User: A methionine sits one residue from the end of my target, the DNA repair protein RecO from Candidatus Tagabacteria. How does a 79-residue minibinder engage the surface around it?

The target sequence is: MSYRVYTTEAVILKKADIGEADKLFSFFTKDFGRLEIKAQGARYLKSKLRYHLSGRAILKISFVGSNGEYWRLVGCNEQIVFDNIKNDFLKTKSTERVLSFVERLIQGQQKDEKLWNALVESFVLINTRSFACFDLKKFEQEMFAKFLAELGYGGADIESALEKSML

The starting binder is: MFPIFGRFSPEDRKELLRLLKKFKKLIKSGSSKEVRKAAFKELRKFIRKLKKEYPKFLNSAKGQVDFFIFIFMYVFDDH

Predicted complex (target, then binder):
């Protein structure tokens, strides 16, 4: 059976080195939820992916299955670039906190369209609005409350969210 | 602005911040999961004490959400 190529919109949640030259990306994807995808070789060290460490872009990624533990990345392009985030230290840090929040609290790999839409909306709002530092923190508090509800933690049992995020 | 933090006594605020600073340092230093578990047990015990002392705020759905977000933002803030 020939390999099947999958394509989806995605943001980078996290990356790590594996072996000598490969990277393991944790993506949150529009169509497949969270995926762990390996990028082989040093050429991805030179790609735009390195310069968008926080996922300050909505990417279009292509990946294939393999016999190994991880999916394998075969294509990546920037689909939406958030220039104002890229050029503003406070906006960059806010985006990193949003991604860290989602990364630490996401509970599964299944598709979550509401979470995806909320995440994209948060990037658009961070990118387009003029914030003072105080206003940005208040915005983040409101967005994190929305994310907790979308992640399945809303209202009932915050202790599990503490354990998941802290450990 | 975290209104719920202002409702704690000065002594409780001081102890909460002490525990959060300790945990934040462990996160930044890349401490092992075992070390983080020990620090988390201490933090969890104090949080449960706060829930008994401030039940109107900390047993409500909104209060719990606000408190978690405060803790998360404190611990994972780069500053």
């Amino acid at each position: 059976m020939s390999y099947r190529v999958y394509t989806t919109e995605a943001v980078i949640l996290k990356k790590a080195d594996i072996g000598e030259a490969d990277k393991l990306f944790s993506f949150f994807t529009k169509d497949f939820g969270r995926l762990e995808i390996k990028a082989q070789g040093a050429r991805y060290l030179k790609s735009k992916l390195r310069y968008h460490l926080s996922g300050r872009a909505i990417l279009k990624i292509s990946f294939v299955g393999s016999n190994g533990e991880y999916w394998r990345l075969v294509g990546c392009n920037e689909q939406i670039v958030f220039d104002n985030i890229k050029n503003d230290f406070l906006k960059t840090k806010s985006t990193e906190r949003v991604l860290s929040f989602v990364e630490r609290l996401i509970q599964g790999q299944q598709k979550d369209e509401k979470l995806w839409n909320a995440l994209v909306e948060s990037f658009v709002l961070i990118n387009t609005r003029s914030f003072a530092c105080f206003d940005l923190k208040k915005f983040e508090q409101e967005m994190f409350a929305k994310f907790l509800a979308e992640l399945g933690y809303g209202g009932a049992d915050i202790e599990s969210a503490l354990e998941k995020s802290m450990l | 602005m975290f209104p719920i933090f202002g409702r704690f006594s000065p002594e409780d605020r001081k102890e909460l911040l002490r525990l959060l600073k300790k945990f934040k340092k462990l996160i930044k230093s890349g401490s092992s999961k075992e070390v983080r578990k020990a620090a988390f047990k201490e933090l969890r015990k104090f949080i449960r004490k706060l829930k008994k002392e401030y039940p109107k705020f900390l047993n409500s759905a909104k209060g719990q959400v606000d408190f978690f977000i405060f803790i998360f933002m404190y611990v994972f803030d780069d500053h």

Model: That methionine is Met166. The binder's helix 5 lies across a largely hydrophobic surface that includes the target's Phe101, Phe144, Leu148, Leu162 and Met166, while helix 3 runs along the target's final stretch, from Glu159 to Leu167. All the structures and binding effects described here are predicted by computation, and none is measured.

User: The first trial changes the binder's phenylalanine 76 to leucine, in helix 5. What happens?

Model: Predicted affinity decreases. Leucine still touches the target's Arg104 and Met166, but a broad aromatic ring probably covers their long side chains better. The starting design remains the parent sequence, the best so far, on which the next trial builds.

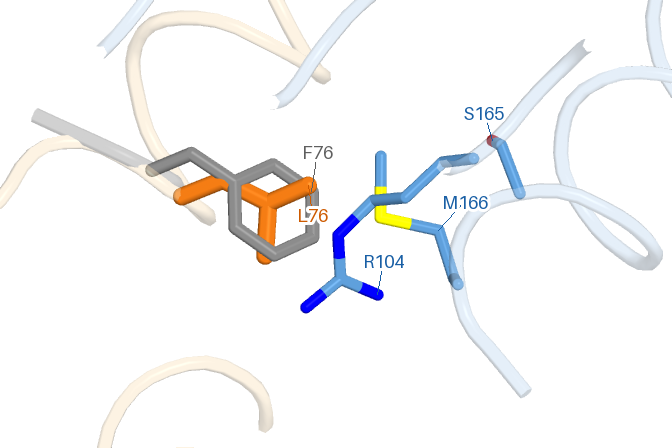
Phenylalanine 76 to leucine, with the old side chain in gray, the new one in orange and the target's Arg104, Ser165 and Met166 in blue. Here and below, any dashes link polar atoms that lie close in one sampled model; some don't hold up in repeat predictions, and the text doesn't count them.

User: What about arginine 44 to leucine, in helix 3?

Model: This scores above the parent sequence and is carried forward. Both side chains rest against the target's Glu159, with no salt bridge from the arginine to give up. Elsewhere, the binder's Lys51 gains a salt bridge to Glu159 and Val65 reaches the target's Leu148, although Arg36 loses a hydrogen bond. The benefit may come from these shifts more than from leucine itself.

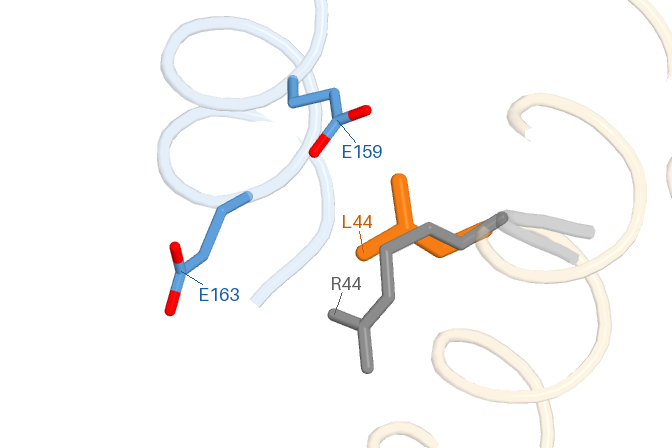
Arginine 44 to leucine, beside the target's Glu159 and Glu163.

User: And phenylalanine 72 to tyrosine, in helix 5?

Model: Predicted affinity increases, and Tyr72 joins the parent sequence. The ring keeps its contacts with the target's Phe101, Arg104 and Ser165, and the residue now also touches Phe144 and hydrogen-bonds to Arg104. Tyrosine plausibly suits this border between hydrophobic and polar surface, offering a ring to one and a hydroxyl to the other.

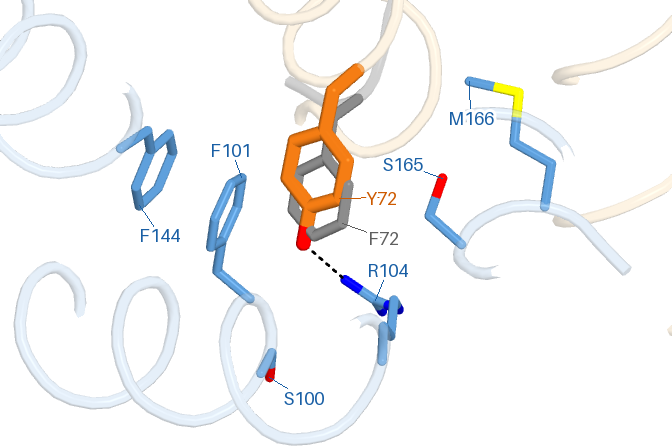
Phenylalanine 72 to tyrosine, among the target's Phe101, Arg104, Phe144 and Ser165.

User: How do phenylalanine 2 to methionine, arginine 36 to threonine and isoleucine 69 to valine fare together?

Model: The combination scores below the parent sequence and is dropped. Position 2, in a loop, loses the target's Gln141, and position 36, in helix 3, loses its faint contact with Met166 and Leu167. In helix 5, the smaller Val69 still meets the target's Gln141, Phe144 and Ala145. The binder's Tyr72 also loses its hydrogen bond to Arg104. No single replacement can be blamed.

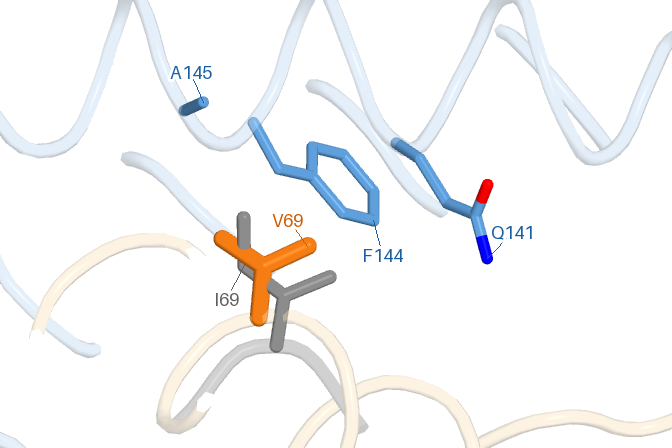
Isoleucine 69 to valine, facing the target's Gln141, Phe144 and Ala145.

User: What does valine 65 to isoleucine do in helix 5?

Model: Predicted affinity decreases sharply, so Val65 stays. Valine sits against the target's Ala145 and Leu148, and isoleucine keeps both while extending to Gly154. Farther along the helix, however, Tyr72 loses its bond to the target's Arg104 and Ile71 leaves Met166. The likely reading is a tight space, where even one extra carbon nudges the helix out of place.

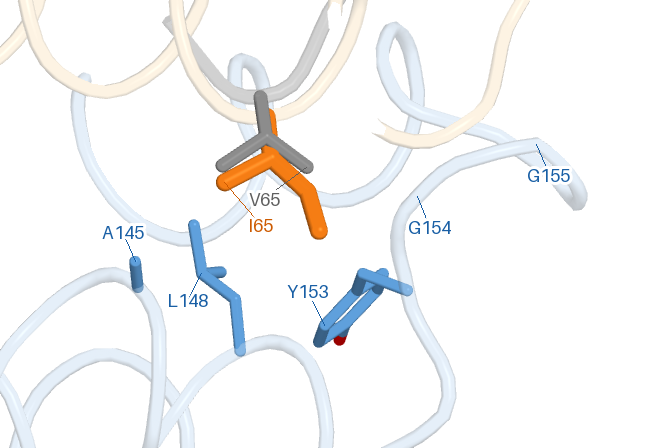
Valine 65 to isoleucine, near the target's Ala145, Leu148 and Gly154.

User: How about lysine 33 to arginine, in helix 3?

Model: It scores level with the parent sequence and is not kept. Lysine only grazes the target's Leu167, whereas arginine lies against it and hydrogen-bonds to its backbone. A bond at the very end of a chain may be worth little, since water competes for it.

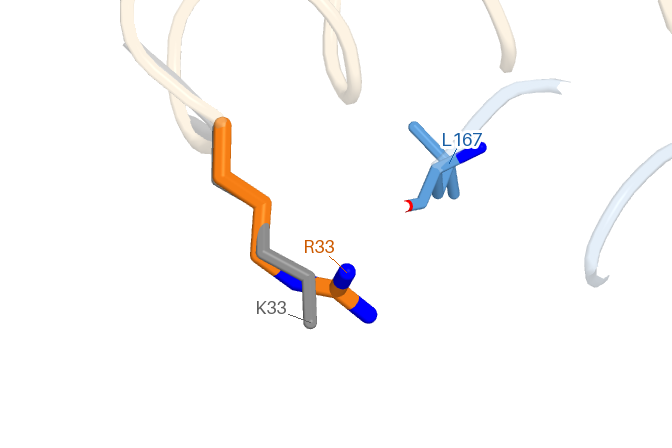
Lysine 33 to arginine, next to the target's Leu167.

User: And phenylalanine 40 to leucine, in the same helix?

Model: Predicted affinity is essentially unchanged, and Phe40 remains. Leucine holds on to the target's Leu162, Glu163 and Leu167 but no longer reaches Met166. The binder's neighboring Leu44 picks up Leu162 and Glu163, which may make up for the missing ring.

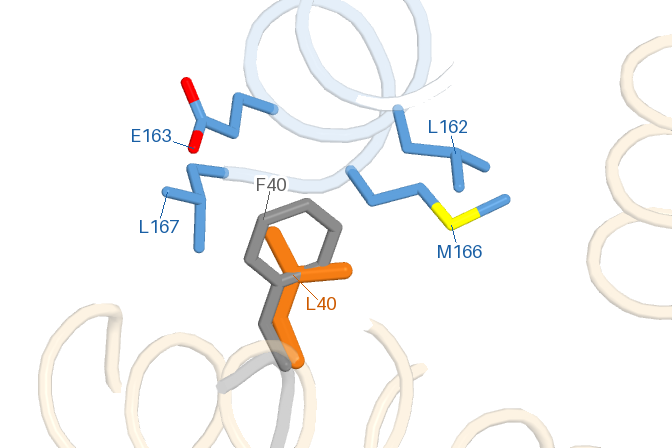
Phenylalanine 40 to leucine, against the target's Leu162, Glu163, Met166 and Leu167.

User: What comes of phenylalanine 23 to aspartate, in helix 2?

Model: The design scores about the same, so the parent sequence stands. Aspartate touches the target's Met166 as the ring does, and the binder's Ile27 and Leu43 now meet that methionine too. A charged group is a poor partner for methionine, so this tolerance suggests that neighbors can cover for position 23.

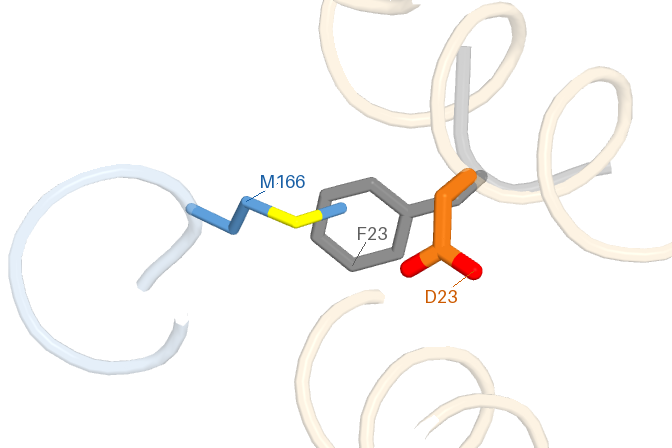
Phenylalanine 23 to aspartate, beside the target's Met166.

User: What if the replacement is lysine 33 to leucine?

Model: Predicted affinity holds steady, and leucine is not adopted. It makes fuller contact with the target's Leu167 than lysine does, with nothing else shifting. Since lysine, arginine and leucine perform alike, this position seems to need neither a charge nor a hydrophobic side chain.

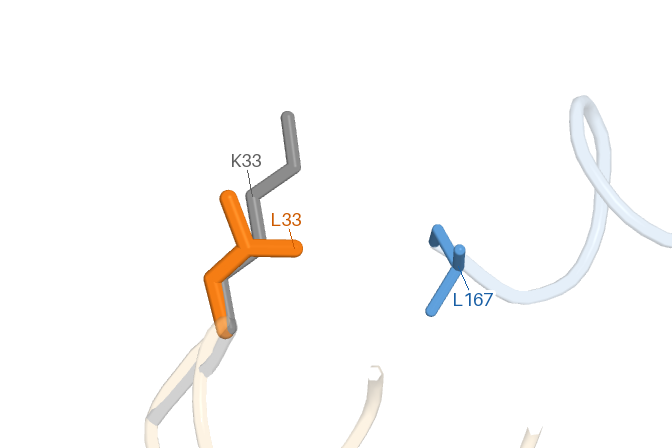
Lysine 33 to leucine, next to the target's Leu167.

User: The next trial combines methionine 1 to serine, phenylalanine 23 to methionine and lysine 33 to arginine. How does it compare?

Model: It scores above the parent sequence, and all three replacements are carried forward. Ser1 gives up methionine's contact with the target's Lys137, Met23 takes over the contact with Met166, and Arg33 settles against Leu167. The binder's Ile27 also reaches Met166, and Arg36 hydrogen-bonds to the backbone of Leu167. A better fit around the target's tail is one possibility, but Arg33 alone makes no clear difference and the other two are not tested separately, so the credit belongs to the set.

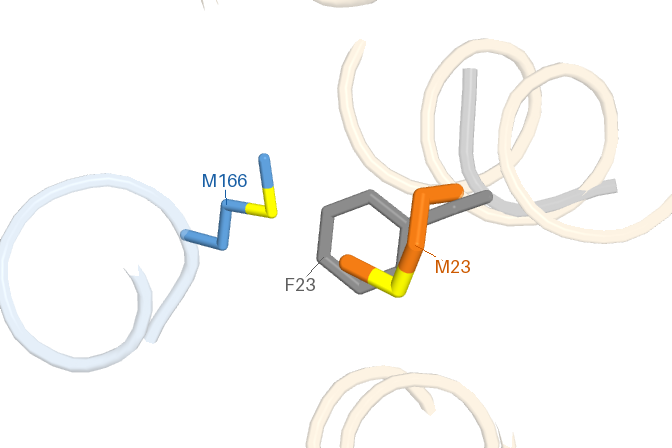
Phenylalanine 23 to methionine, beside the target's Met166.

User: What about glutamine 64 to glutamate, in helix 5?

Model: There is no clear change in predicted affinity, and Gln64 is retained. Glutamine hydrogen-bonds to the backbone of the target's Ala156 and Ile158, while glutamate, which lacks the amide's donor group, simply rests against Ile158. Those bonds apparently add little net benefit.

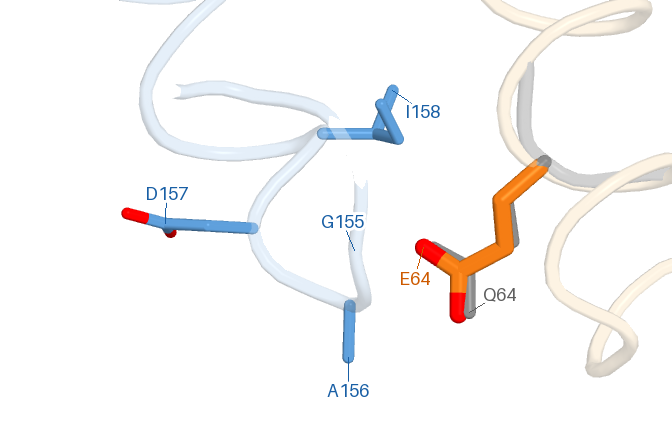
Glutamine 64 to glutamate, near the target's Gly155, Ala156, Asp157 and Ile158.

User: And phenylalanine 2 to proline, in the binder's opening loop?

Model: The two score alike, leaving the parent sequence as it is. By now Phe2 has no stable contact with the target, and proline makes none either, so the interface has little to gain or lose.

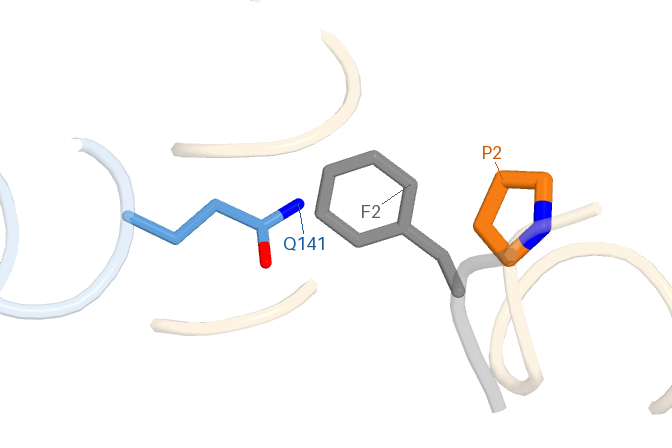
Phenylalanine 2 to proline, shown with the target's Gln141.

User: What happens with phenylalanine 68 to lysine, in helix 5?

Model: This scores far below the parent sequence and is discarded. Phenylalanine nestles among the target's Phe101, Leu105, Leu148, Ile158, Ala161 and Leu162. Lysine keeps Ile158 and Ala161 but leaves the rest, hydrogen-bonding instead to the backbone of Tyr153 and Ala156. The binder's Val65 also loses its contacts with Ala145 and Leu148, and Tyr72 its bond to Arg104. A slim, charged side chain probably cannot fill this hydrophobic pocket, and its new bonds do not repay the loss.

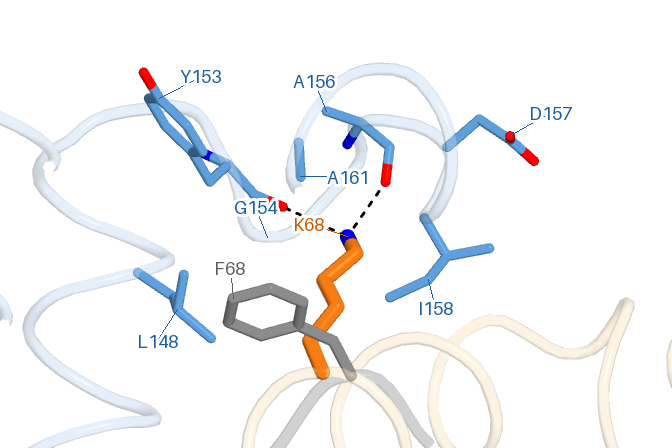
Phenylalanine 68 to lysine, among the target's Leu148, Tyr153, Ala156, Ile158 and Ala161.

User: How does a trial with leucine 44 to arginine, phenylalanine 67 to leucine and histidine 79 to aspartate turn out?

Model: Predicted affinity stays about where it is, and none of them is kept. Arg44 touches the target's Glu159 as leucine does. Leu67, in helix 5, meets Ile158 more fully than the ring, while the terminal Asp79 drops histidine's marginal contacts with the target's Arg97 and Lys137. Each effect may be small, or they may cancel.

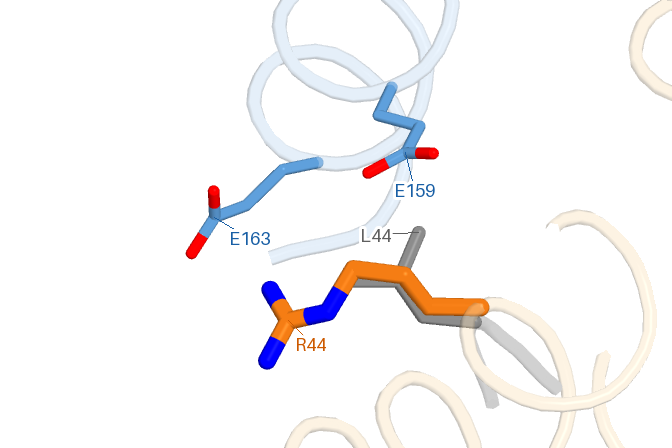
Leucine 44 to arginine, one of the combined replacements, with the target's Glu159 and Glu163.

User: And leucine 44 to arginine by itself?

Model: It scores on a par with the parent sequence, so Leu44 stays. Arginine only brushes the target's Glu159 and Glu163, forming no salt bridge despite the opposite charges. Leucine's earlier advantage therefore seems to depend on the surrounding sequence, and the contacts do not show why.

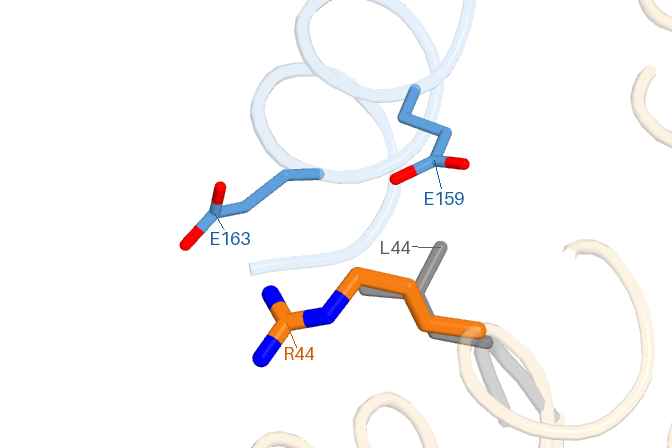
Leucine 44 to arginine alone, beside the target's Glu159 and Glu163.

User: What about isoleucine 71 to valine, in helix 5?

Model: Predicted affinity is much the same, and the parent sequence keeps Ile71. Both branched side chains contact the target's Leu162, so the extra carbon appears dispensable here.

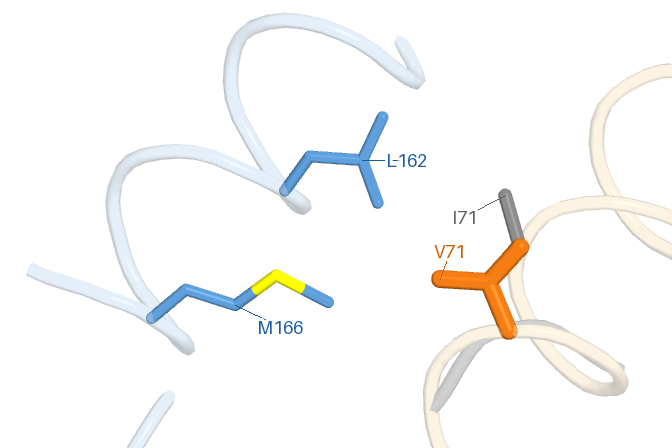
Isoleucine 71 to valine, near the target's Leu162 and Met166.

User: Which design is best overall?

Model: It is the one carrying methionine 1 to serine, phenylalanine 23 to methionine, lysine 33 to arginine, arginine 44 to leucine and phenylalanine 72 to tyrosine. It scores far above the starting design, with a confidently predicted interface.

Its sequence is: SFPIFGRFSPEDRKELLRLLKKMKKLIKSGSSREVRKAAFKELLKFIRKLKKEYPKFLNSAKGQVDFFIFIYMYVFDDH

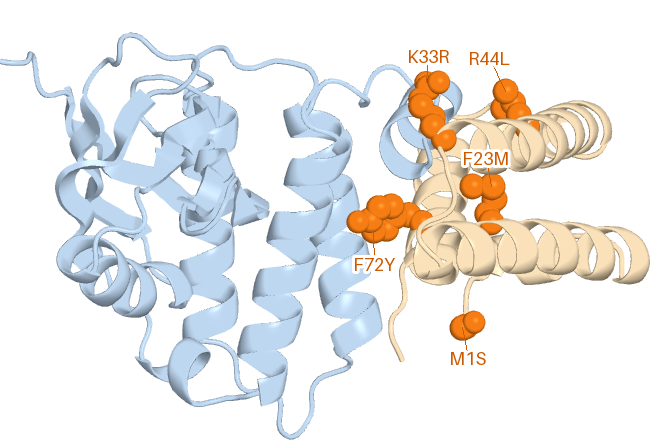
The whole final complex, with the target in pale blue, the binder in pale orange and the side chains that differ from the start as orange spheres.

User: So what does this target want from a binder?

Model: The predictions favor a closely fitted hydrophobic face on helix 5. That means phenylalanine at binder position 68 for the pocket around the target's Phe101, Leu148 and Leu162, and a compact valine at 65 against Ala145 and Leu148. Tyrosine at 72 supplies both packing and a hydrogen bond to the target's Arg104, while phenylalanine at 76 covers Arg104 and Met166.

Helices 2 and 3 enclose the target's tail, with the binder's Arg48 and Lys51 pairing with Glu159, although those pairs are not tested directly. Leucine is a reasonable choice at 44, depending on context. Binder positions 2, 23, 33, 40, 64 and 71 tolerate the alternatives tried.

The predictions argue against charge at 68, extra bulk at 65 and trading the ring at 76 for leucine, and against assuming that a new hydrogen bond is worth giving up a well-filled pocket.